Nanobody design against a GAF domain-containing protein

The target is a GAF domain-containing protein from Gammaproteobacteria: MPFVNIKQSFSEWQERLNTLAEHSGLHSILIMESKPDTMEVVVANEQPIYHVGDCGPKSRQPGCHELYCERVVDTAQPVFIPDASIDDEWKGNEDYVKFNLGVYLGFPLVNQGVVVGTICALNDKTFDFNEGSPSVCSELVQLKTDIELAF

The starting nanobody, numbered sequentially along its chain, is: QVQLQESGGGLVQPGGSLRLSCAASGFPLLVYAMSWVRQAPGEGREWVSAINYDESETYYADSVKGRFTIARDNVKNTLYLLMDSLKSDDTAVYYCARLNGGDVLRDDKAIWGQGTQVTVSS

This is the structural model for those sequences.
Amino acid sequence: MPFVNIKQSFSEWQERLNTLAEHSGLHSILIMESKPDTMEVVVANEQPIYHVGDCGPKSRQPGCHELYCERVVDTAQPVFIPDASIDDEWKGNEDYVKFNLGVYLGFPLVNQGVVVGTICALNDKTFDFNEGSPSVCSELVQLKTDIELAF
Amino acid sequence: QVQLQESGGGLVQPGGSLRLSCAASGFPLLVYAMSWVRQAPGEGREWVSAINYDESETYYADSVKGRFTIARDNVKNTLYLLMDSLKSDDTAVYYCARLNGGDVLRDDKAIWGQGTQVTVSS
């Protein structure tokens, strides 16, 4: 199972996510597992919204209540949403409506050619993922690589 | 707020070299496939080169293979086209484009820069 090693090393992964969130100012950085009917939090930085084991149901109805990370899994492509409040597609999204998390950047996690989850960031304020040296976007891609190697 | 700004064009003799730059703002460059497209006077747009996001795979039109190199610098959020062994046939306005998927020339959601002129003449 692809996430067994990640779960066994939870503290090390959480520390990496905490460090990136603290230095960048991002609200949430999550490692998510894609299950048949849900997206589940496997690792999260410390913040008040998302906790390990939290599950979000996947959309079964076309065009209703699609999760940000659900789009990443379904398309197998990165998803970047700079501001859900001005995006007709995303302004009804539950994470934005409930928690004001209108900024999203997510990357697929691939095991043996199959998307099994996501590494993603969410923010409640506009955020420049190009900031830093290395940039926050580059650090997320490095996390994607390292997670995929740990499968 | 999403912008692409090309620079580095100019007048060069045949056999010469140029490096074009495309500065991206408002989005992280590395999460998108990127392309160079050119348009010679009186002609349609011609795809030149592309670079994929996840594997850094690069693709080239046959007319430029071995002479042009696409590259990107994720720290500077900048795409490059290194052009060597330039020919008069390379004279065109060069555009960078952010792809939404598929063929850049058919991508209604592609984002384009304003272009930079390259002129190869003796």

Every structure and binding outcome described here is computed, not measured.

Step 1 swaps binder leucine 30 to isoleucine and tyrosine 32 to leucine, both in CDR1. The pair is expected to hurt, so the starting design remains the baseline, the best design so far. Neither version has a reliable placement on the target, leaving no contacts to explain the difference.

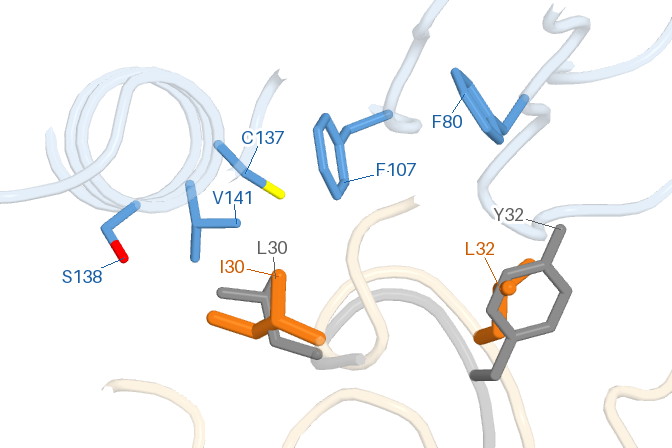
Leucine 30 to isoleucine and tyrosine 32 to leucine, old side chains gray and new ones orange, with target residues including Phe80 and Val141 in blue. The close-ups each come from a single predicted structure, whose polar contacts are dashed; a bond that most other predictions lack is treated as absent in the text.

Step 2 changes CDR1 glycine 26 to isoleucine, phenylalanine 27 to tyrosine and tyrosine 32 to asparagine. The predicted effect is negative. Placement stays uncertain, and no single swap can be blamed.

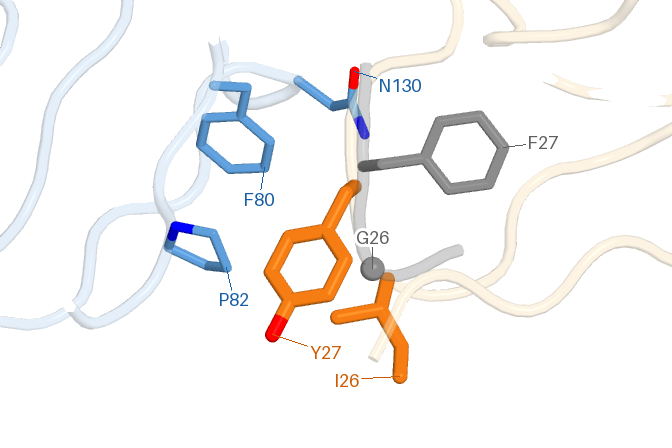
Phenylalanine 27 to tyrosine and glycine 26 to isoleucine, with target Phe80, Pro82 and Asn130.

Step 3, phenylalanine 27 to isoleucine alone, is predicted to be damaging. The aromatic ring may matter, though neither model offers dependable contacts to show why.

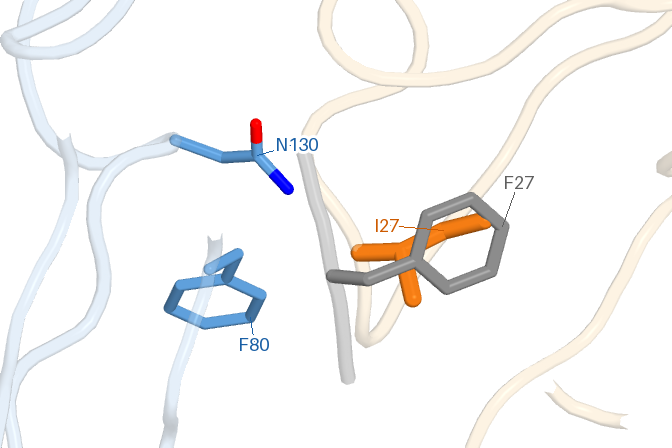
Phenylalanine 27 to isoleucine, with target Phe80 and Asn130.

Step 4 swaps CDR1 valine 31 to alanine. This is expected to help greatly and becomes the baseline. The nanobody now takes a definite position, with its Ala31 just grazing target Pro78, Phe80, Leu105 and Phe107. Alanine makes little contact itself, so its smaller size probably lets neighboring binder residues settle against this hydrophobic patch.

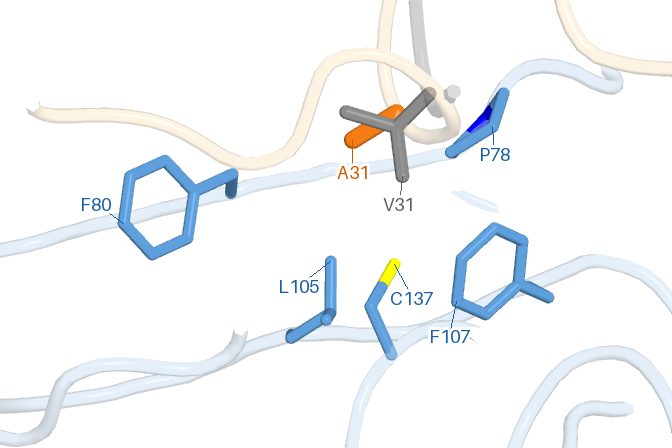
Valine 31 to alanine, with target Pro78, Phe80, Leu105 and Phe107.

Step 5 combines glycine 26 to tryptophan, alanine 31 to tyrosine and, in CDR2, tyrosine 53 to methionine. The predicted effect is strongly negative, and the placement becomes unreliable. In the baseline, binder Gly26 brushes target Phe80, while binder Tyr53 rests on target Pro78, Phe107 and Pro108. Crowding in CDR1 or loss of the CDR2 ring could be responsible.

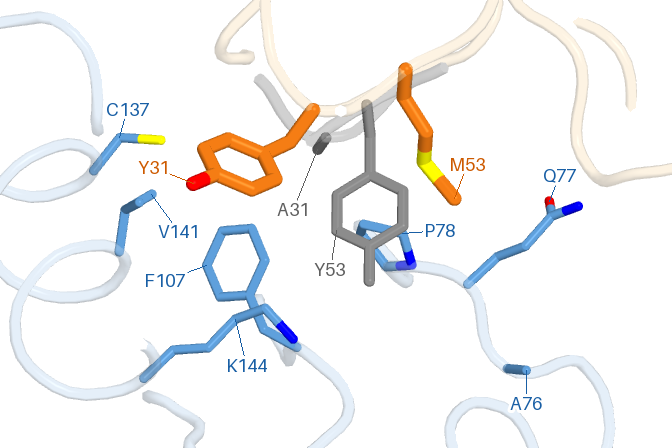
Alanine 31 to tyrosine and tyrosine 53 to methionine, with target Pro78 and Phe107.

Step 6 takes alanine 31 to valine, tyrosine 32 to methionine and tyrosine 53 to valine. Together they are expected to hurt badly, and no clear docking remains. Binder Tyr32 ordinarily lies against target Phe80, so the variant removes two contacting rings while restoring bulk at position 31.

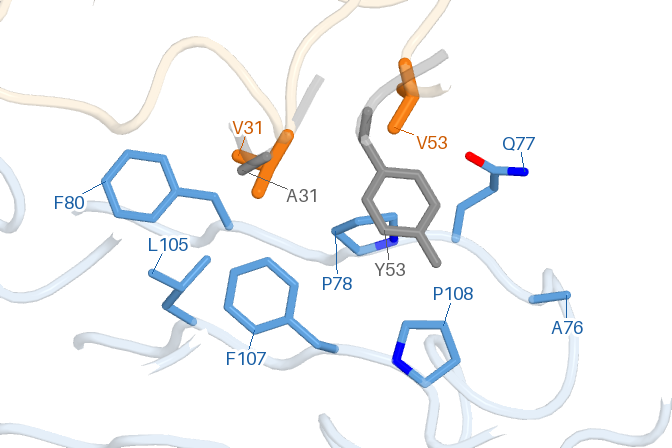
Alanine 31 to valine and tyrosine 53 to valine, with target Pro78, Phe80 and Phe107.

Step 7, tyrosine 53 to lysine, is predicted to be severely damaging. This swap alone unsettles the complex. A flexible, charged chain is probably a poor substitute for a flat ring against target Pro78, Phe107 and Pro108.

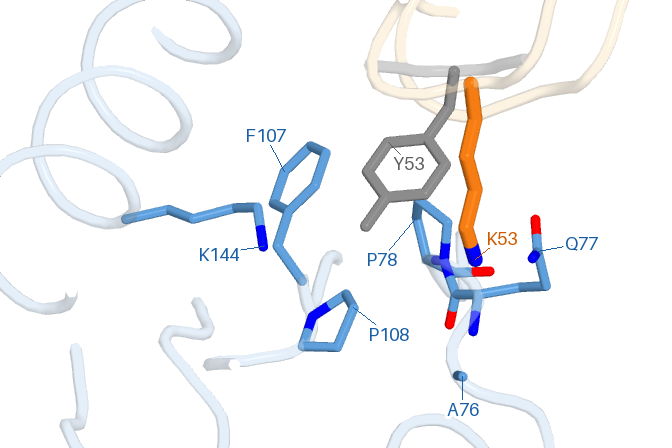
Tyrosine 53 to lysine, overlaid on the baseline pose, with target Pro78, Phe107 and Pro108.

Step 8 pairs alanine 31 to valine with tyrosine 53 to tryptophan. The predicted effect is negative, although the nanobody stays docked. Its Val31 presses on target Pro78, Leu105 and Phe107, and its Trp53 keeps target Pro78 and Phe107 while trading Pro108 for Lys144. Elsewhere, binder Pro28 loses target Phe129, suggesting that the added bulk shifts CDR1.

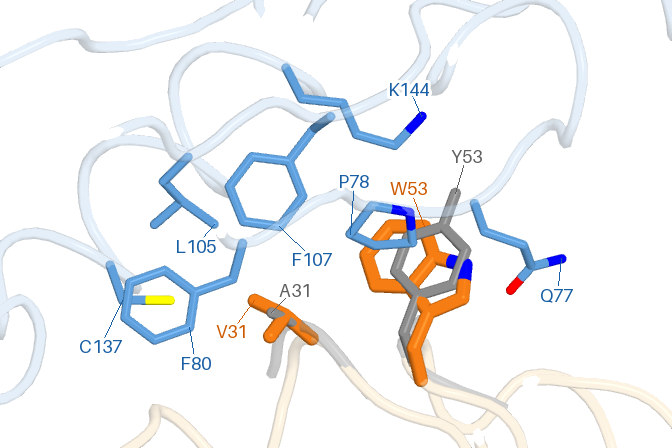
Tyrosine 53 to tryptophan and alanine 31 to valine, with target Pro78, Phe107 and Lys144.

Step 9 changes CDR1 proline 28 to leucine and CDR3 aspartate 108 to glutamate. This is expected to hurt considerably, with no trustworthy placement left. Baseline Pro28 nestles against target Phe80, Phe129 and Cys137, whereas binder Asp108 has no consistent partner on the target. Losing the compact, rigid proline is therefore the likelier cause.

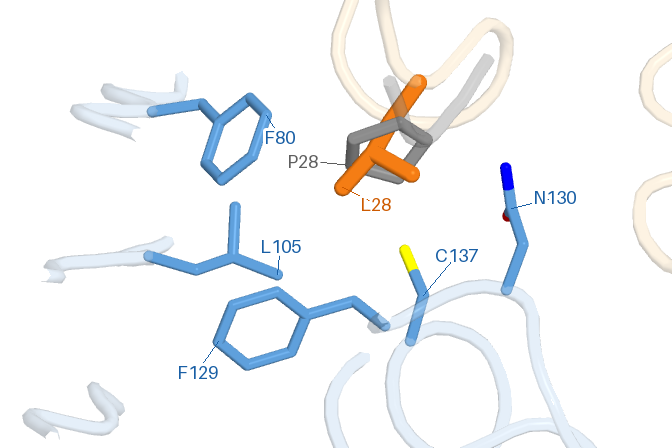
Proline 28 to leucine, with target Phe80, Phe129 and Cys137.

Step 10 joins proline 28 to leucine with alanine 31 to valine, and is predicted to be highly damaging. Both positions face target Phe80, and enlarging them leaves the docking unresolved. Valine alone is unfavorable in this background, so leucine's share is unclear.

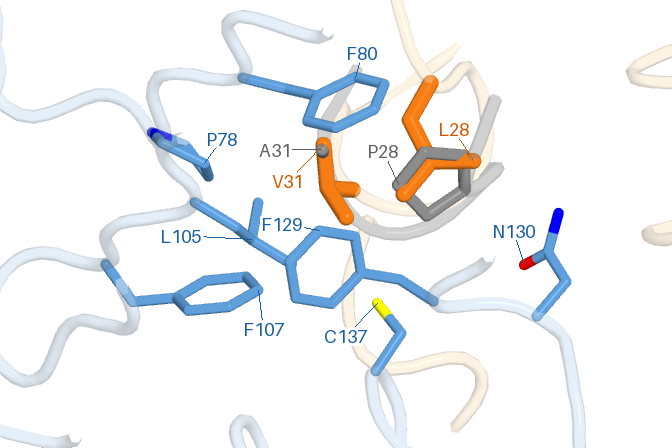
Proline 28 to leucine and alanine 31 to valine, with target Phe80, Leu105 and Phe129.

Step 11 swaps glycine 26 to isoleucine, tyrosine 32 to alanine and tyrosine 53 to valine. The predicted effect is sharply negative, and the nanobody has no settled position. Small side chains probably cannot replace the rings covering target Phe80, Pro78 and Phe107, though binder Ile26 may also interfere.

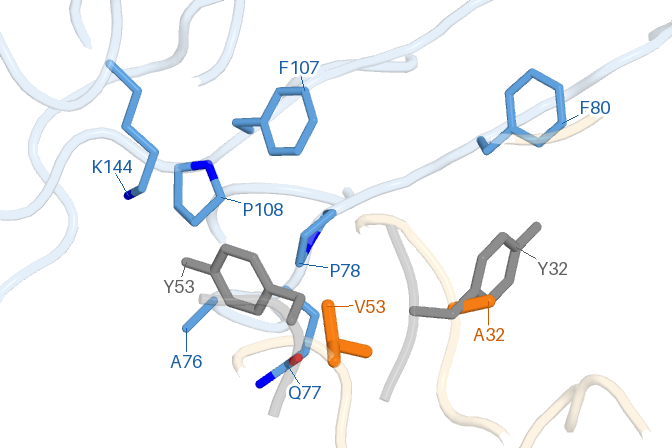
Tyrosine 53 to valine and tyrosine 32 to alanine, with target Pro78, Phe80 and Phe107.

Step 12 combines alanine 31 to valine, tyrosine 53 to tryptophan and CDR2 glutamate 57 to threonine. The set is expected to hurt. Binder Val31 leans on target Pro78 and Phe107, while the ring at 53 keeps Pro78 and gains a hydrogen bond to target Gln77 but leaves Phe107 and Pro108. Binder Pro28 again loses target Phe129, and position 57 makes no lasting contact either way. The hydrogen bond apparently does not repay the lost packing.

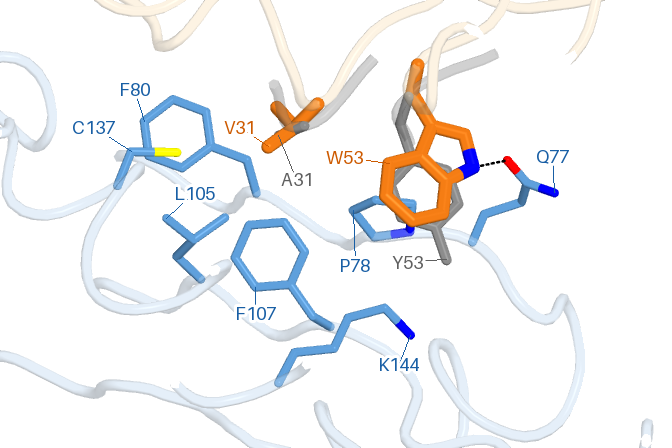
Tyrosine 53 to tryptophan and alanine 31 to valine, with target Gln77, Pro78 and Phe107.

Step 13 changes leucine 30 to valine, tyrosine 53 to tryptophan and CDR3 valine 104 to leucine. It is predicted to be advantageous, and all three swaps enter the baseline. Binder Val30 keeps Cys137 and Val141 on the target helix, giving up Ser138 for Phe107. Binder Trp53 retains target Pro78, Phe107 and Pro108 and adds Lys144, while neither residue at 104 engages steadily. The larger ring may fit better alongside Ala31 than Val31, but its contribution is not isolated.

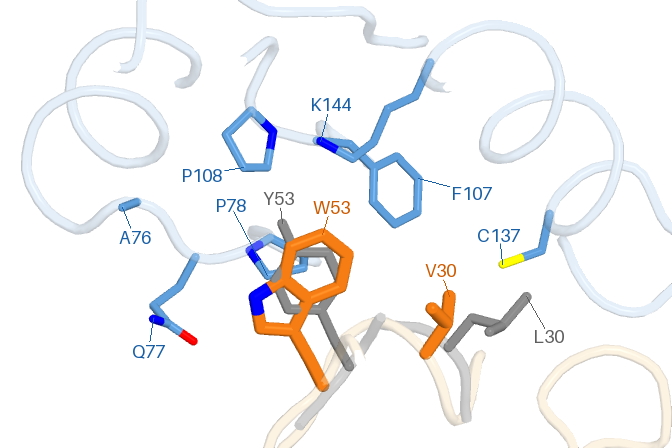
Tyrosine 53 to tryptophan and leucine 30 to valine, with target Phe107, Cys137 and Lys144.

Step 14, tyrosine 32 to isoleucine, has a strongly negative predicted effect. Removing the ring that lies on target Phe80 is enough to make the placement doubtful. Isoleucine is hydrophobic, so the tyrosine's shape and reach seem to matter.

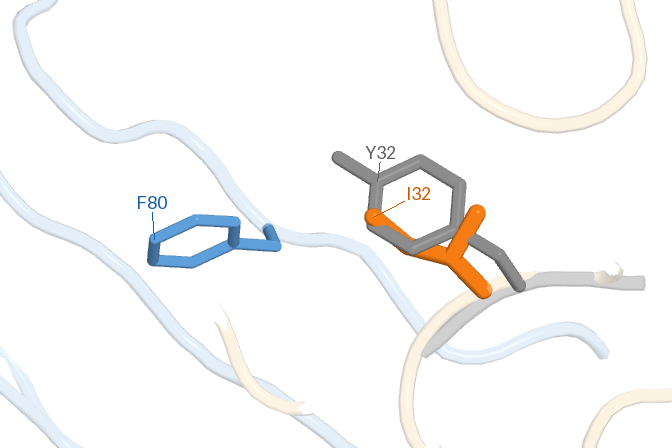
Tyrosine 32 to isoleucine, with target Phe80.

Step 15 swaps CDR2 asparagine 52 to serine and CDR3 lysine 109 to glycine. The pair is expected to help and is carried forward. Neither position holds a persistent target contact before or after, so the contacts do not explain the gain.

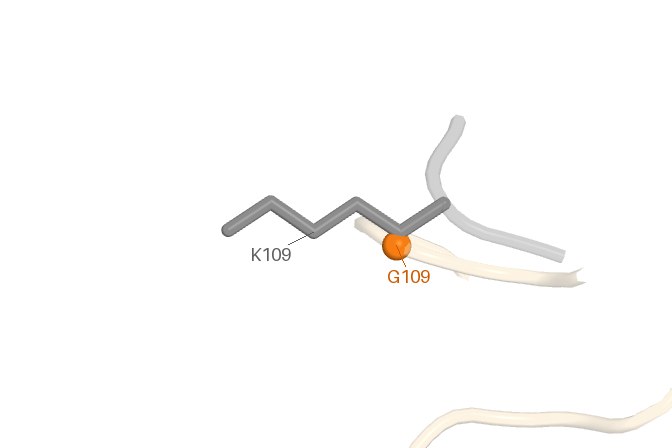
Lysine 109 to glycine, with no target residue near enough to draw.

Step 16 takes tyrosine 32 to methionine and tryptophan 53 to arginine. This is predicted to be very damaging, and the docking becomes uncertain. Flexible chains replace both the ring on target Phe80 and the ring spanning target Pro78, Phe107, Pro108 and Lys144. Arginine may also be repelled by that lysine.

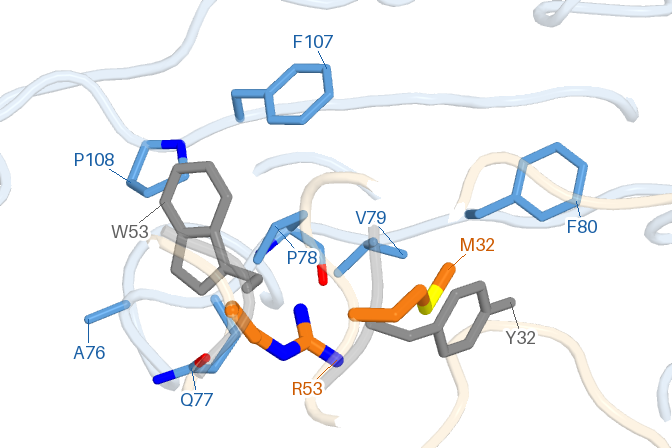
Tryptophan 53 to arginine and tyrosine 32 to methionine, overlaid on the baseline pose, with target Pro78, Phe80 and Phe107.

The best design comes from step 15 and carries Val30, Ala31, Ser52, Trp53, Leu104 and Gly109. Its interface is confidently modelled, and the predicted effect relative to the start is strongly positive. Its sequence is: QVQLQESGGGLVQPGGSLRLSCAASGFPLVAYAMSWVRQAPGEGREWVSAISWDESETYYADSVKGRFTIARDNVKNTLYLLMDSLKSDDTAVYYCARLNGGDLLRDDGAIWGQGTQVTVSS

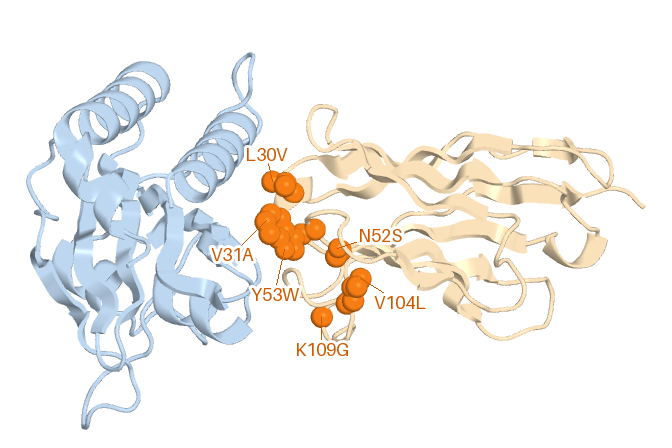
The final complex, target pale blue and binder pale orange, with side chains that differ from the start as orange spheres.

The predictions favor a binder that covers the hydrophobic surface around target Phe80 and Phe107 with CDR1 and one CDR2 ring. Binder Phe27 and Tyr32 supply aromatic packing on target Phe80, and the Phe27 backbone hydrogen bonds to target Asn130. A compact proline at binder position 28 fits against target Phe80, Leu105, Phe129 and Cys137, while a modest aliphatic residue at 30 meets the target helix. Binder position 53 suits tyrosine or tryptophan, and position 31 is best kept small, with alanine giving the clearest single gain. Ser52 and Gly109 are favored as a pair, for reasons unknown. The models argue against bulk at 31, nonaromatic residues at 27, 32 or 53 and, less directly, replacing Pro28.